# Mutating a minibinder against a DUF6129 protein

The target was a DUF6129 domain-containing protein from Gammaproteobacteria.

Target sequence: MLEEALLDNLAAQAAQAPLDDARLAELRLAFPGLSLTLCSDNDVPPKLQPVRGGEGFSLYLVDAREHCASLTNDAQNASGVVLALHDDD

Starting binder sequence: SFRTREVRVSKNHTVKIITDDEGRTILIRDFKNDKLYLIPYEPGATVTINIRVTDDGEIEIEAKEEPN

This is the structural model for those sequences.
């Protein structure tokens, strides 16, 4: 279960600087119990809507209850986050 | 950063493998079924991924993680 306040805080911090490798390491330290994964927004199924976003990224939830985790819109059953980076254009 | 490659899992079914080394996750994009699978792993581990297509046309993924 991921609370709205955590998602707000994560999105606000992710929006403060470009999401390069060093910034992601900082975010992982700031949210140590959170599974945080990076991908391209082109690889997110288009039927899913982001739960948060900012300049250059969208935030999606991960349901890890099964062996293969999957993306979800259900925050009650989510335990992780994907930061999907937008293309430069 | 992440790397991608495509893997043919059956005659007319290809999936995209995406590796996010910093996230310790392997992503498998199945455009045919409009799904994205996430497989976490430990740093330094060798991960063997077996993918098969079920009778319903979906994929089944088995991942075996072996420590370095």
């Amino acid at each position: 279960m991921l609370e709205e306040a955590l998602l707000d805080n994560l999105a606000a911090q992710a929006a403060q600087a470009p999401l390069d490798d060093a910034r992601l390491a900082e975010l992982r330290l700031a949210f140590p119990g959170l599974s945080l994964t990076l991908c391209s927004d082109n690889d997110v199924p288009p039927k899913l809507q982001p739960v948060r976003g900012g300049e250059g990224f969208s935030l999606y939830l991960v349901d890890a209850r099964e062996h293969c985790a999957s993306l979800t819109n259900d925050a009650q059953n989510a335990s992780g986050v994907v930061l999907a980076l937008h293309d430069d254009d | 950063s992440f790397r991608t490659r495509e893997v043919r899992v059956s005659k007319n079914h290809t999936v995209k493998i995406i590796t996010d080394d910093e996230g310790r996750t392997i992503l498998i994009r199945d455009f045919k079924n409009d799904k994205l699978y996430l497989i976490p792993y430990e740093p330094g581990a060798t991960v063997t991924i077996n993918i098969r297509v079920t009778d319903d046309g979906e994929i089944e993924i088995e991942a075996k993680e072996e420590p370095n």

All structures and binding effects here were predicted rather than measured, and they may be mistaken.

## The loop around binder position 20 and the fourth strand

Step 1 introduced E22D, V53I and E65V, and computed binding stayed about level. In the binder's loop, Glu22 had grazed target Asp21 and Arg28, while the shorter Asp22 grazed only Arg28. Binder strand positions 53 and 65 had no lasting contact with the target before or after. The starting design remained the parent sequence.

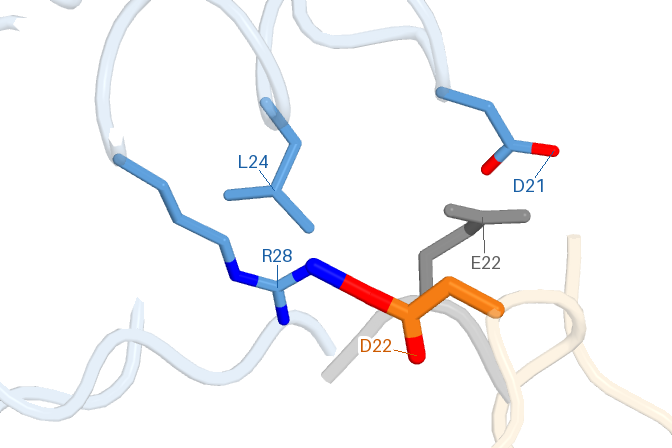
E22D, with the old side chain in gray, the new one in orange, and target Asp21, Leu24 and Arg28 in blue. In every panel, a dashed line is a polar contact in that particular model; the text counts only contacts that most of the models share.

Step 2 paired D20R with L38I, and computed binding went up. Binder Asp20 had hydrogen-bonded to the backbone of target Leu38, whereas Arg20 formed a salt bridge with target Asp21. On the fourth strand, the binder's own Leu38 had rested against target Ala69, Ser70 and Leu71. Ile38 kept the backbone hydrogen bond to Ala69 but settled against target Val62 and Val82. Either the charge pairing or the fit of a β-branched side chain against the valines could have helped. Both mutations were carried forward.

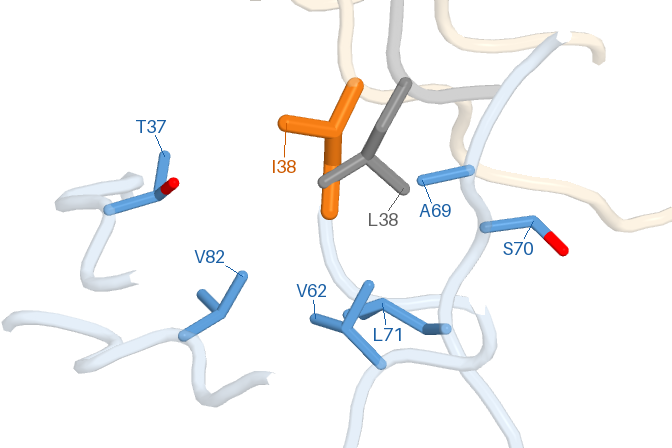
L38I among target Val62, Ala69, Ser70, Leu71 and Val82.

With D21P, E22K and I49L in step 3, computed binding rose. Binder Glu22 had sat near the similarly negative target Asp21, and Lys22 made no persistent contact, so a repulsion may have been relieved. Binder positions 21 and 49 had no steady partner on the target either way, although proline could have stiffened the loop. All three mutations joined the parent sequence.

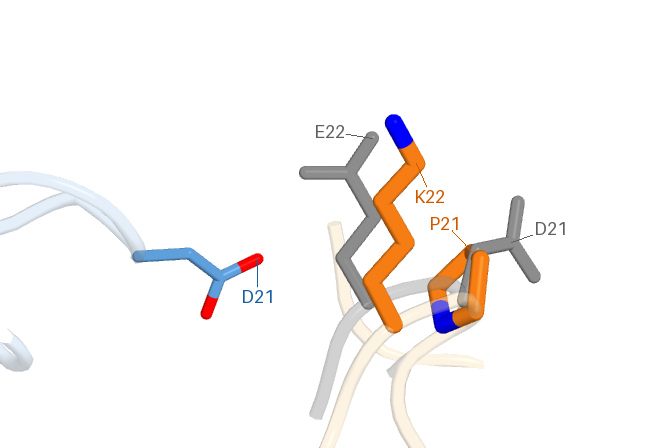
E22K and D21P near target Asp21.

Step 4 combined K16L, R24V and I38L, and computed binding went down sharply. Binder Leu16 could not keep the salt bridge from Lys16 to target Asp43, and Val24 only brushed target Arg28. Binder Leu38 left target Val62 and Val82 for Thr37, Ala69 and Ser70. Losing a charge pair and nonpolar packing together plausibly explained the drop, and the parent sequence was kept.

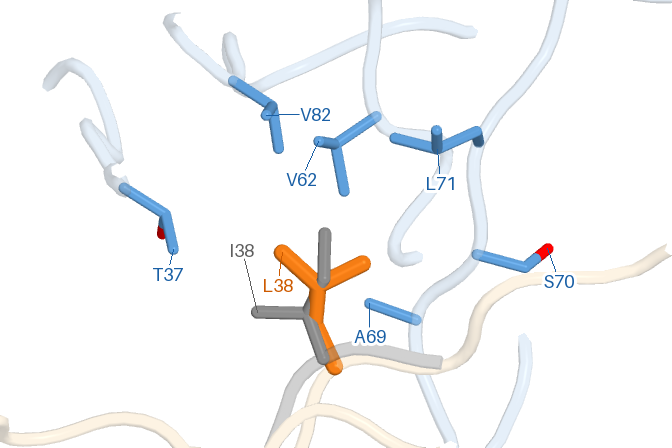
I38L with target Thr37, Val62, Ala69, Ser70 and Val82.

Step 5 tried R20K, K22D and I38L, which lowered computed binding. Binder Lys20 preserved the salt bridge to target Asp21, but Asp22 placed a negative charge near that same residue. Binder Leu38 again failed to engage target Val62 and Val82. This suggested a preference for isoleucine, though the swap was never made alone. None of the mutations was retained.

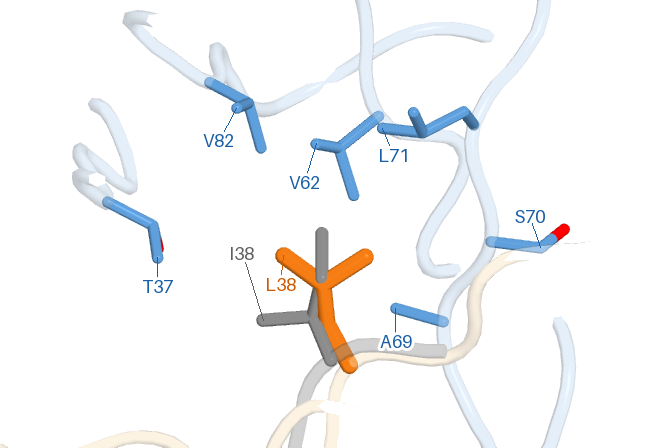
I38L beside target Thr37, Val62, Ala69, Leu71 and Val82.

In step 6, F2E, T14V and K22D sent computed binding up. Binder Phe2 had lain against target Leu38, Cys39, Ser40 and Asp88, while Glu2 merely sat near the like charge of target Asp43, an exchange that did not explain a gain. Binder position 14 stayed out of contact. Binder Asp22, though near target Asp21, now formed a salt bridge with target Arg28.

Elsewhere, binder Arg20 added a hydrogen bond to the backbone of target Leu38, and binder Tyr37 and Ile38 picked up target Cys68 and Ser70, respectively. A better-seated loop and strand may have outweighed the lost phenylalanine packing. This variant became the parent sequence.

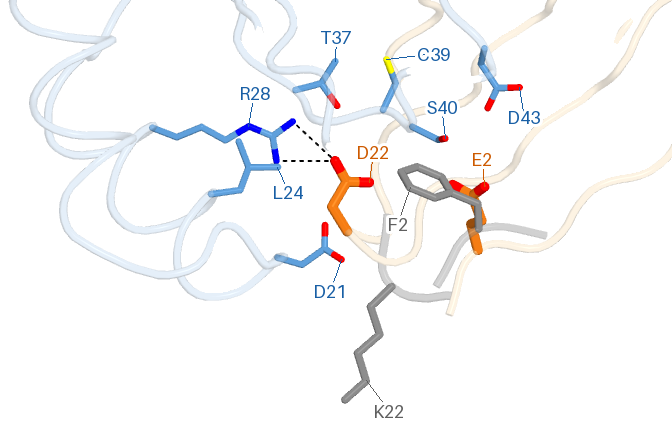
F2E and K22D with target Asp21, Arg28, Cys39, Ser40 and Asp43.

Step 7 brought in E2H, N33K and I38W, and computed binding fell steeply. Neither binder His2 nor Lys33 held a target contact. Binder Trp38 kept the backbone bond to target Ala69 and still touched Val62, but exchanged target Ser70 and Val82 for Ser35, Leu36 and Thr37. The indole may have been too bulky for the site that isoleucine occupied. The set was dropped.

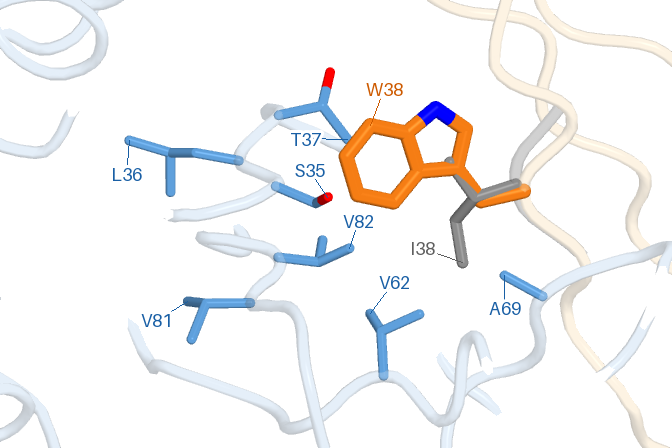
I38W among target Ser35, Leu36, Thr37, Val62 and Val82.

## The sheet face and its flanking loops

Step 8 made L36F and I61T, and computed binding dropped far below that of the parent sequence. Binder Phe36 still covered target Asp43, Pro45 and Leu71 and added Cys39, but lacked the backbone hydrogen bond that Leu36 had made with Leu71. Binder Thr61 lost the backbone bond from Ile61 to target His67 and scarcely reached Cys68. Changes in side-chain size may thus have disturbed main-chain bonding. Neither mutation was kept.

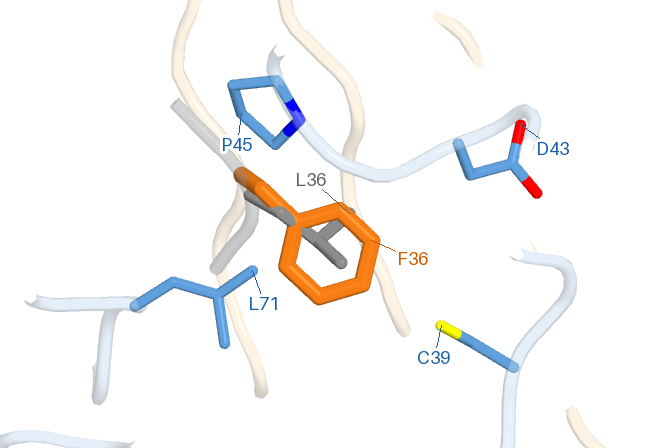
L36F against target Cys39, Asp43, Pro45 and Leu71.

R24S, L27Y and D34L, in step 9, cut computed binding heavily and were discarded. In the parent sequence, Arg24 had touched target Arg28, Leu27 had covered target Cys39, and Asp34 had met target Pro45 and Lys47. The variant could not be placed reliably on the target, so its contacts were unknown. Crowding by the larger tyrosine was only one possible cause.

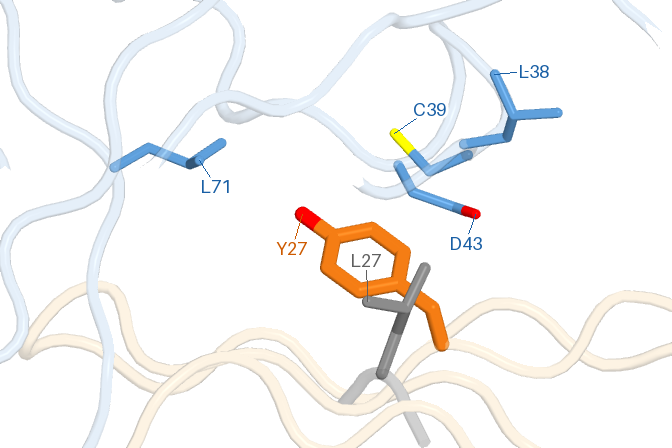
L27Y with target Leu38, Cys39, Asp43 and Leu71.

Step 10 changed the loop with R20I, P21E and R24M, and computed binding went down by a wide margin. Binder Ile20, having no charged or polar group in its side chain, lost the salt bridge to target Asp21 and the hydrogen bond to target Leu38. Binder Glu21, like Pro21, only skimmed target Asp21, and Met24 hardly met target Arg28. The loop had probably lost its polar anchoring. The parent sequence stood.

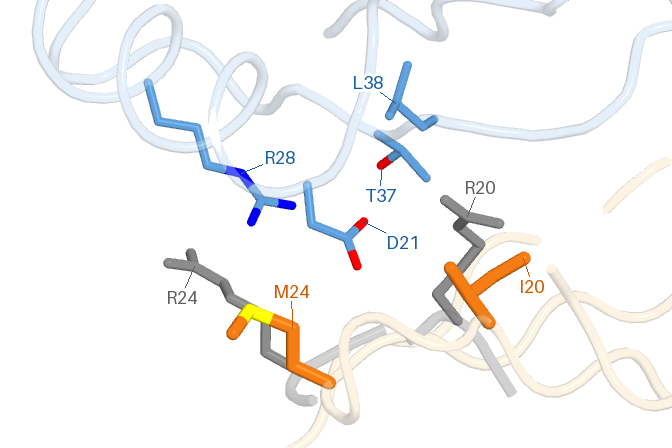
R20I and R24M near target Asp21, Arg28, Thr37 and Leu38.

Step 11 tested L36R, Y37F and I61V, and computed binding plunged. No dependable bound arrangement emerged for comparison. Binder Leu36 had lain on target Asp43, Pro45 and Leu71, Tyr37 on target Cys68 and Ser70, and Ile61 on target Cys68. A charged arginine may have suited the proline and leucine surface poorly, but the two subtler mutations could also have contributed. All were left behind.

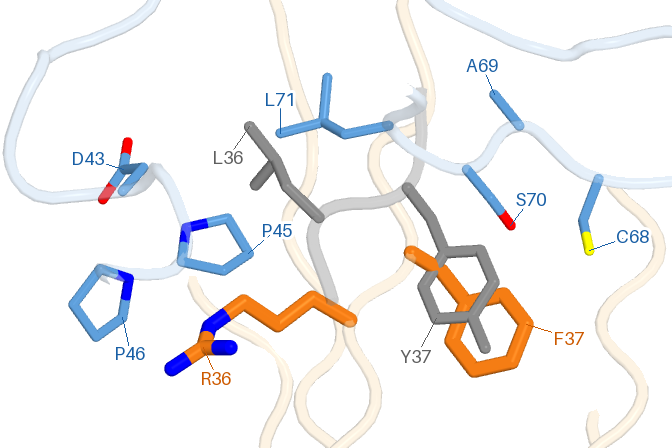
L36R and Y37F with target Asp43, Pro45, Cys68, Ser70 and Leu71.

After R20K, T25P and E60I in step 12, computed binding was much lower. Binder Lys20 paired with target Asp43 instead of Asp21, while binder Lys16 and Asp22 lost their salt bridges. Binder Pro25 still touched target Thr37, and Ile60 gained a contact with target His67. Since Lys20 had reached Asp21 in step 5, lysine alone seemed unlikely to explain the rearrangement. Proline, which lacks a backbone NH, may have distorted the third strand. The variant was set aside.

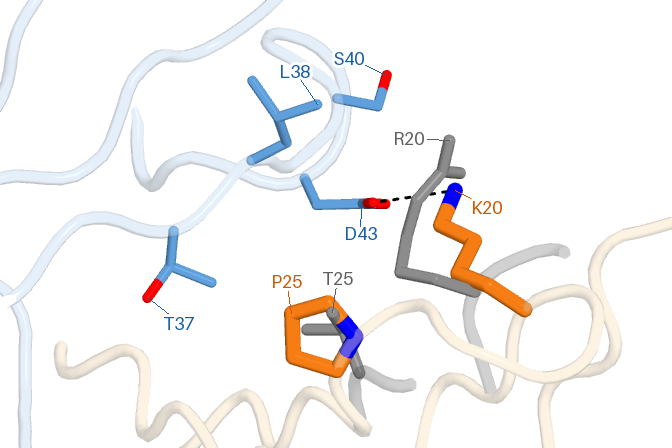
R20K and T25P near target Thr37, Leu38, Ser40 and Asp43, with the old binder laid onto the new pose.

## Around target Arg28, Pro45 and Val62

Step 13 applied P21H, R24W and D34M, and computed binding went down markedly. Binder His21 leaned on target Asp21, and Met34 added target Pro46 to the Pro45 and Lys47 contacts of Asp34. Binder Trp24, however, lost touch with target Arg28, and binder Arg29, Tyr37 and Ile38 each gave up some packing. The new contacts apparently did not compensate, and the parent sequence was unchanged.

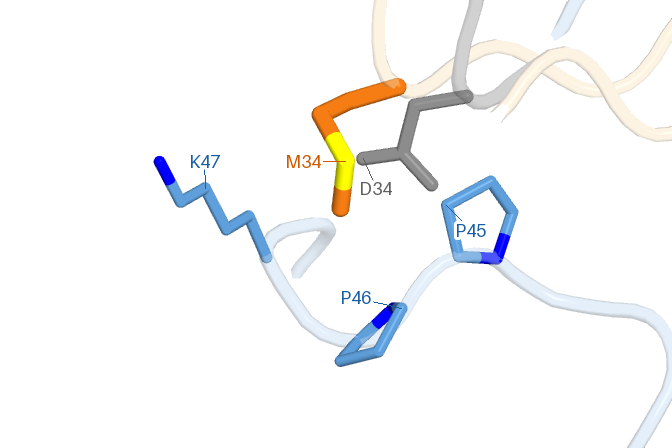
D34M beside target Pro45, Pro46 and Lys47.

In step 14, R24N, R29Y and D34V produced a large fall in computed binding. Binder Tyr29 stayed against target Asp43 and Pro45 but lacked the hydrogen bond from Arg29 to the Asp43 backbone. Target Arg28 lost both its contact with binder position 24 and its salt bridge with binder Asp22. Binder Val34 traded target Lys47 for Pro46. The missing polar links offered a plausible reason, and nothing was carried forward.

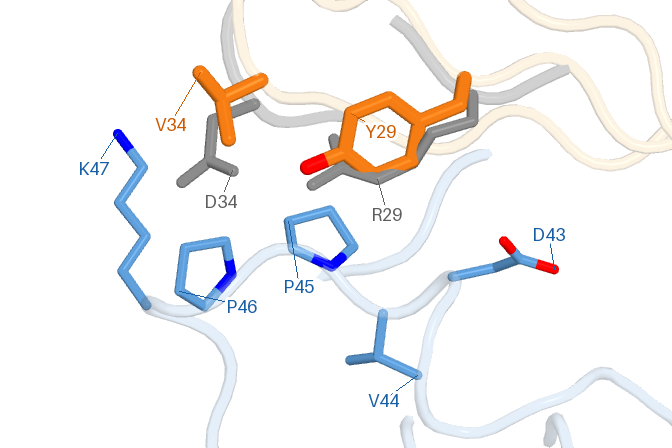
R29Y and D34V along target Asp43, Val44, Pro45, Pro46 and Lys47.

Step 15, with E2D and D34P, left computed binding essentially where it was. Binder Asp2 remained near target Asp43, and Pro34 made only glancing contact with target Pro45 and Pro46. Binder Arg29 switched to a salt bridge with target Asp43 and a hydrogen bond to the backbone of target Asn42. The packing of Asp34 therefore seemed dispensable, at least in this setting. With no gain, the parent sequence stayed.

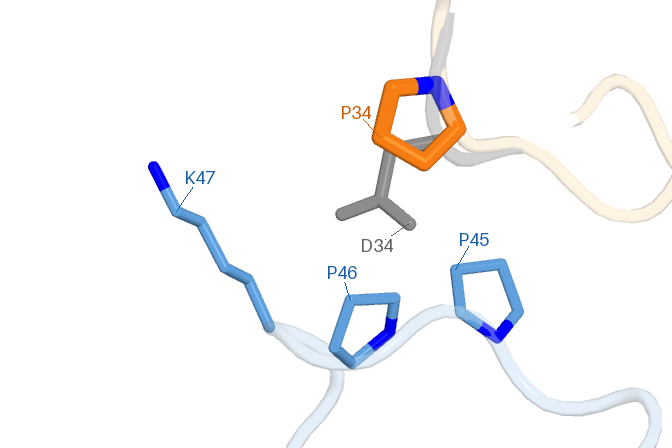
D34P next to target Pro45, Pro46 and Lys47.

Step 16 combined I18N, R24W and I38Y, and computed binding sank a long way. Binder Ile18 had rested on target Asp43, Arg24 on target Arg28, and Ile38 on target Val62, Ser70 and Val82. The new complex was too uncertain for its contacts to be read. As in step 7, an aromatic ring at binder position 38 may have been too large, although either companion mutation could have been responsible. The mutations were not adopted.

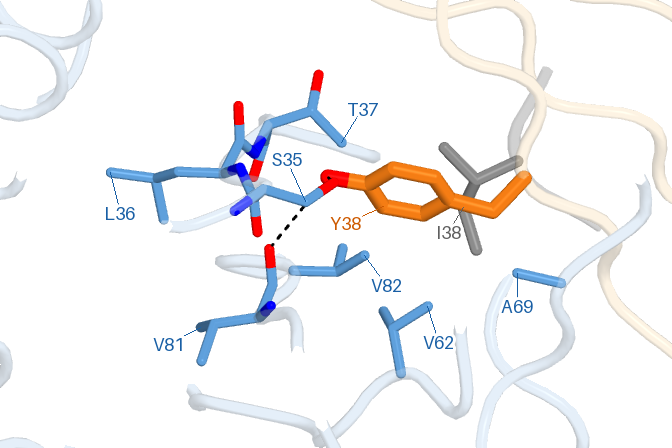
I38Y among target Ser35, Leu36, Thr37, Val62 and Val82.

Step 17 introduced R24A, D34E and K35R, and computed binding went down greatly. Binder Ala24 did not reach target Arg28, Glu34 kept target Lys47 but not Pro45, and binder Ile18 came off target Asp43. Binder Arg35 gained a hydrogen bond to target Ser70, where Lys35 had only grazed target Pro45. Lost packing may have counted for more than that bond, and the parent sequence was retained.

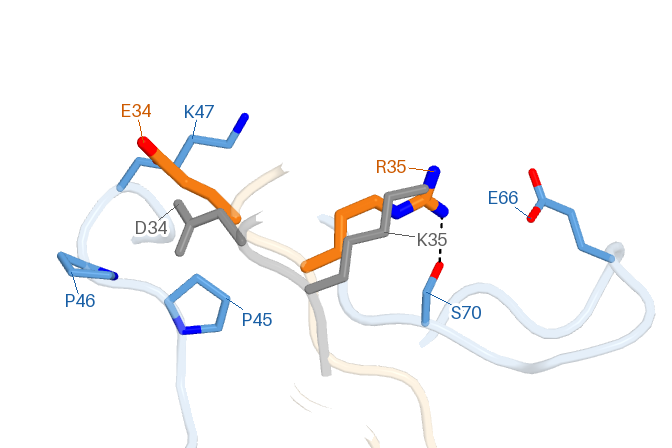
D34E and K35R with target Pro45, Lys47, Glu66 and Ser70.

## The whole interface

The best design was the parent sequence from step 6, whose computed binding was far above that of the start and whose interface was predicted with confidence. Its net mutations were F2E, T14V, D20R, D21P, E22D, L38I and I49L.

Final binder sequence: SERTREVRVSKNHVVKIITRPDGRTILIRDFKNDKLYIIPYEPGATVTLNIRVTDDGEIEIEAKEEPN

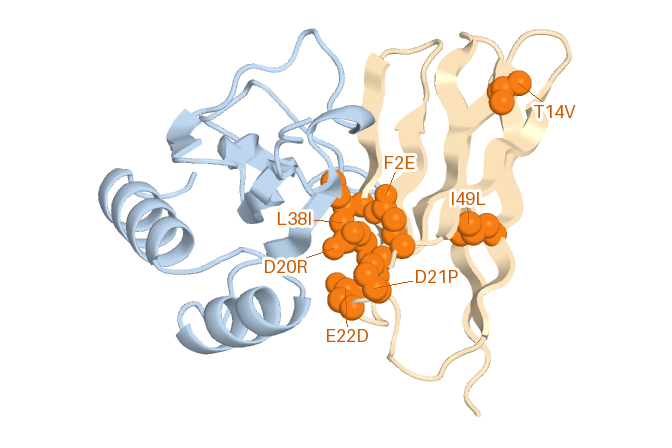
The final complex, with the target in pale blue, the binder in pale orange, and side chains that differ from the start as orange spheres.

Because mutations always came in groups, preferences at single positions remained inferences. The predictions favored a fourth strand bonded through its backbone to target Ala69 and Leu71, with medium-sized aliphatic side chains: binder Leu36 over target Pro45 and Leu71, and binder Ile38 against target Val62 and Val82. Beside them, binder Tyr37 and Ile61 covered target Cys68, while binder Thr25 and Leu27 met target Thr37 and Cys39.

Around that core, the predictions favored charged and hydrogen-bonding partners: binder Arg20 for target Asp21 and the Leu38 backbone, binder Asp22 for target Arg28, and binder Lys16 and Arg29 for target Asp43. Binder Arg24 also seemed worth keeping. Despite its like charge beside target Arg28, every variant that replaced it had much lower computed binding.

The changes to avoid, as far as these predictions went, were leucine or an aromatic ring at binder position 38, phenylalanine or arginine at 36, smaller side chains at 61, proline at 25, tyrosine at 27, and removal of the basic side chains at 16, 20, 24 and 29.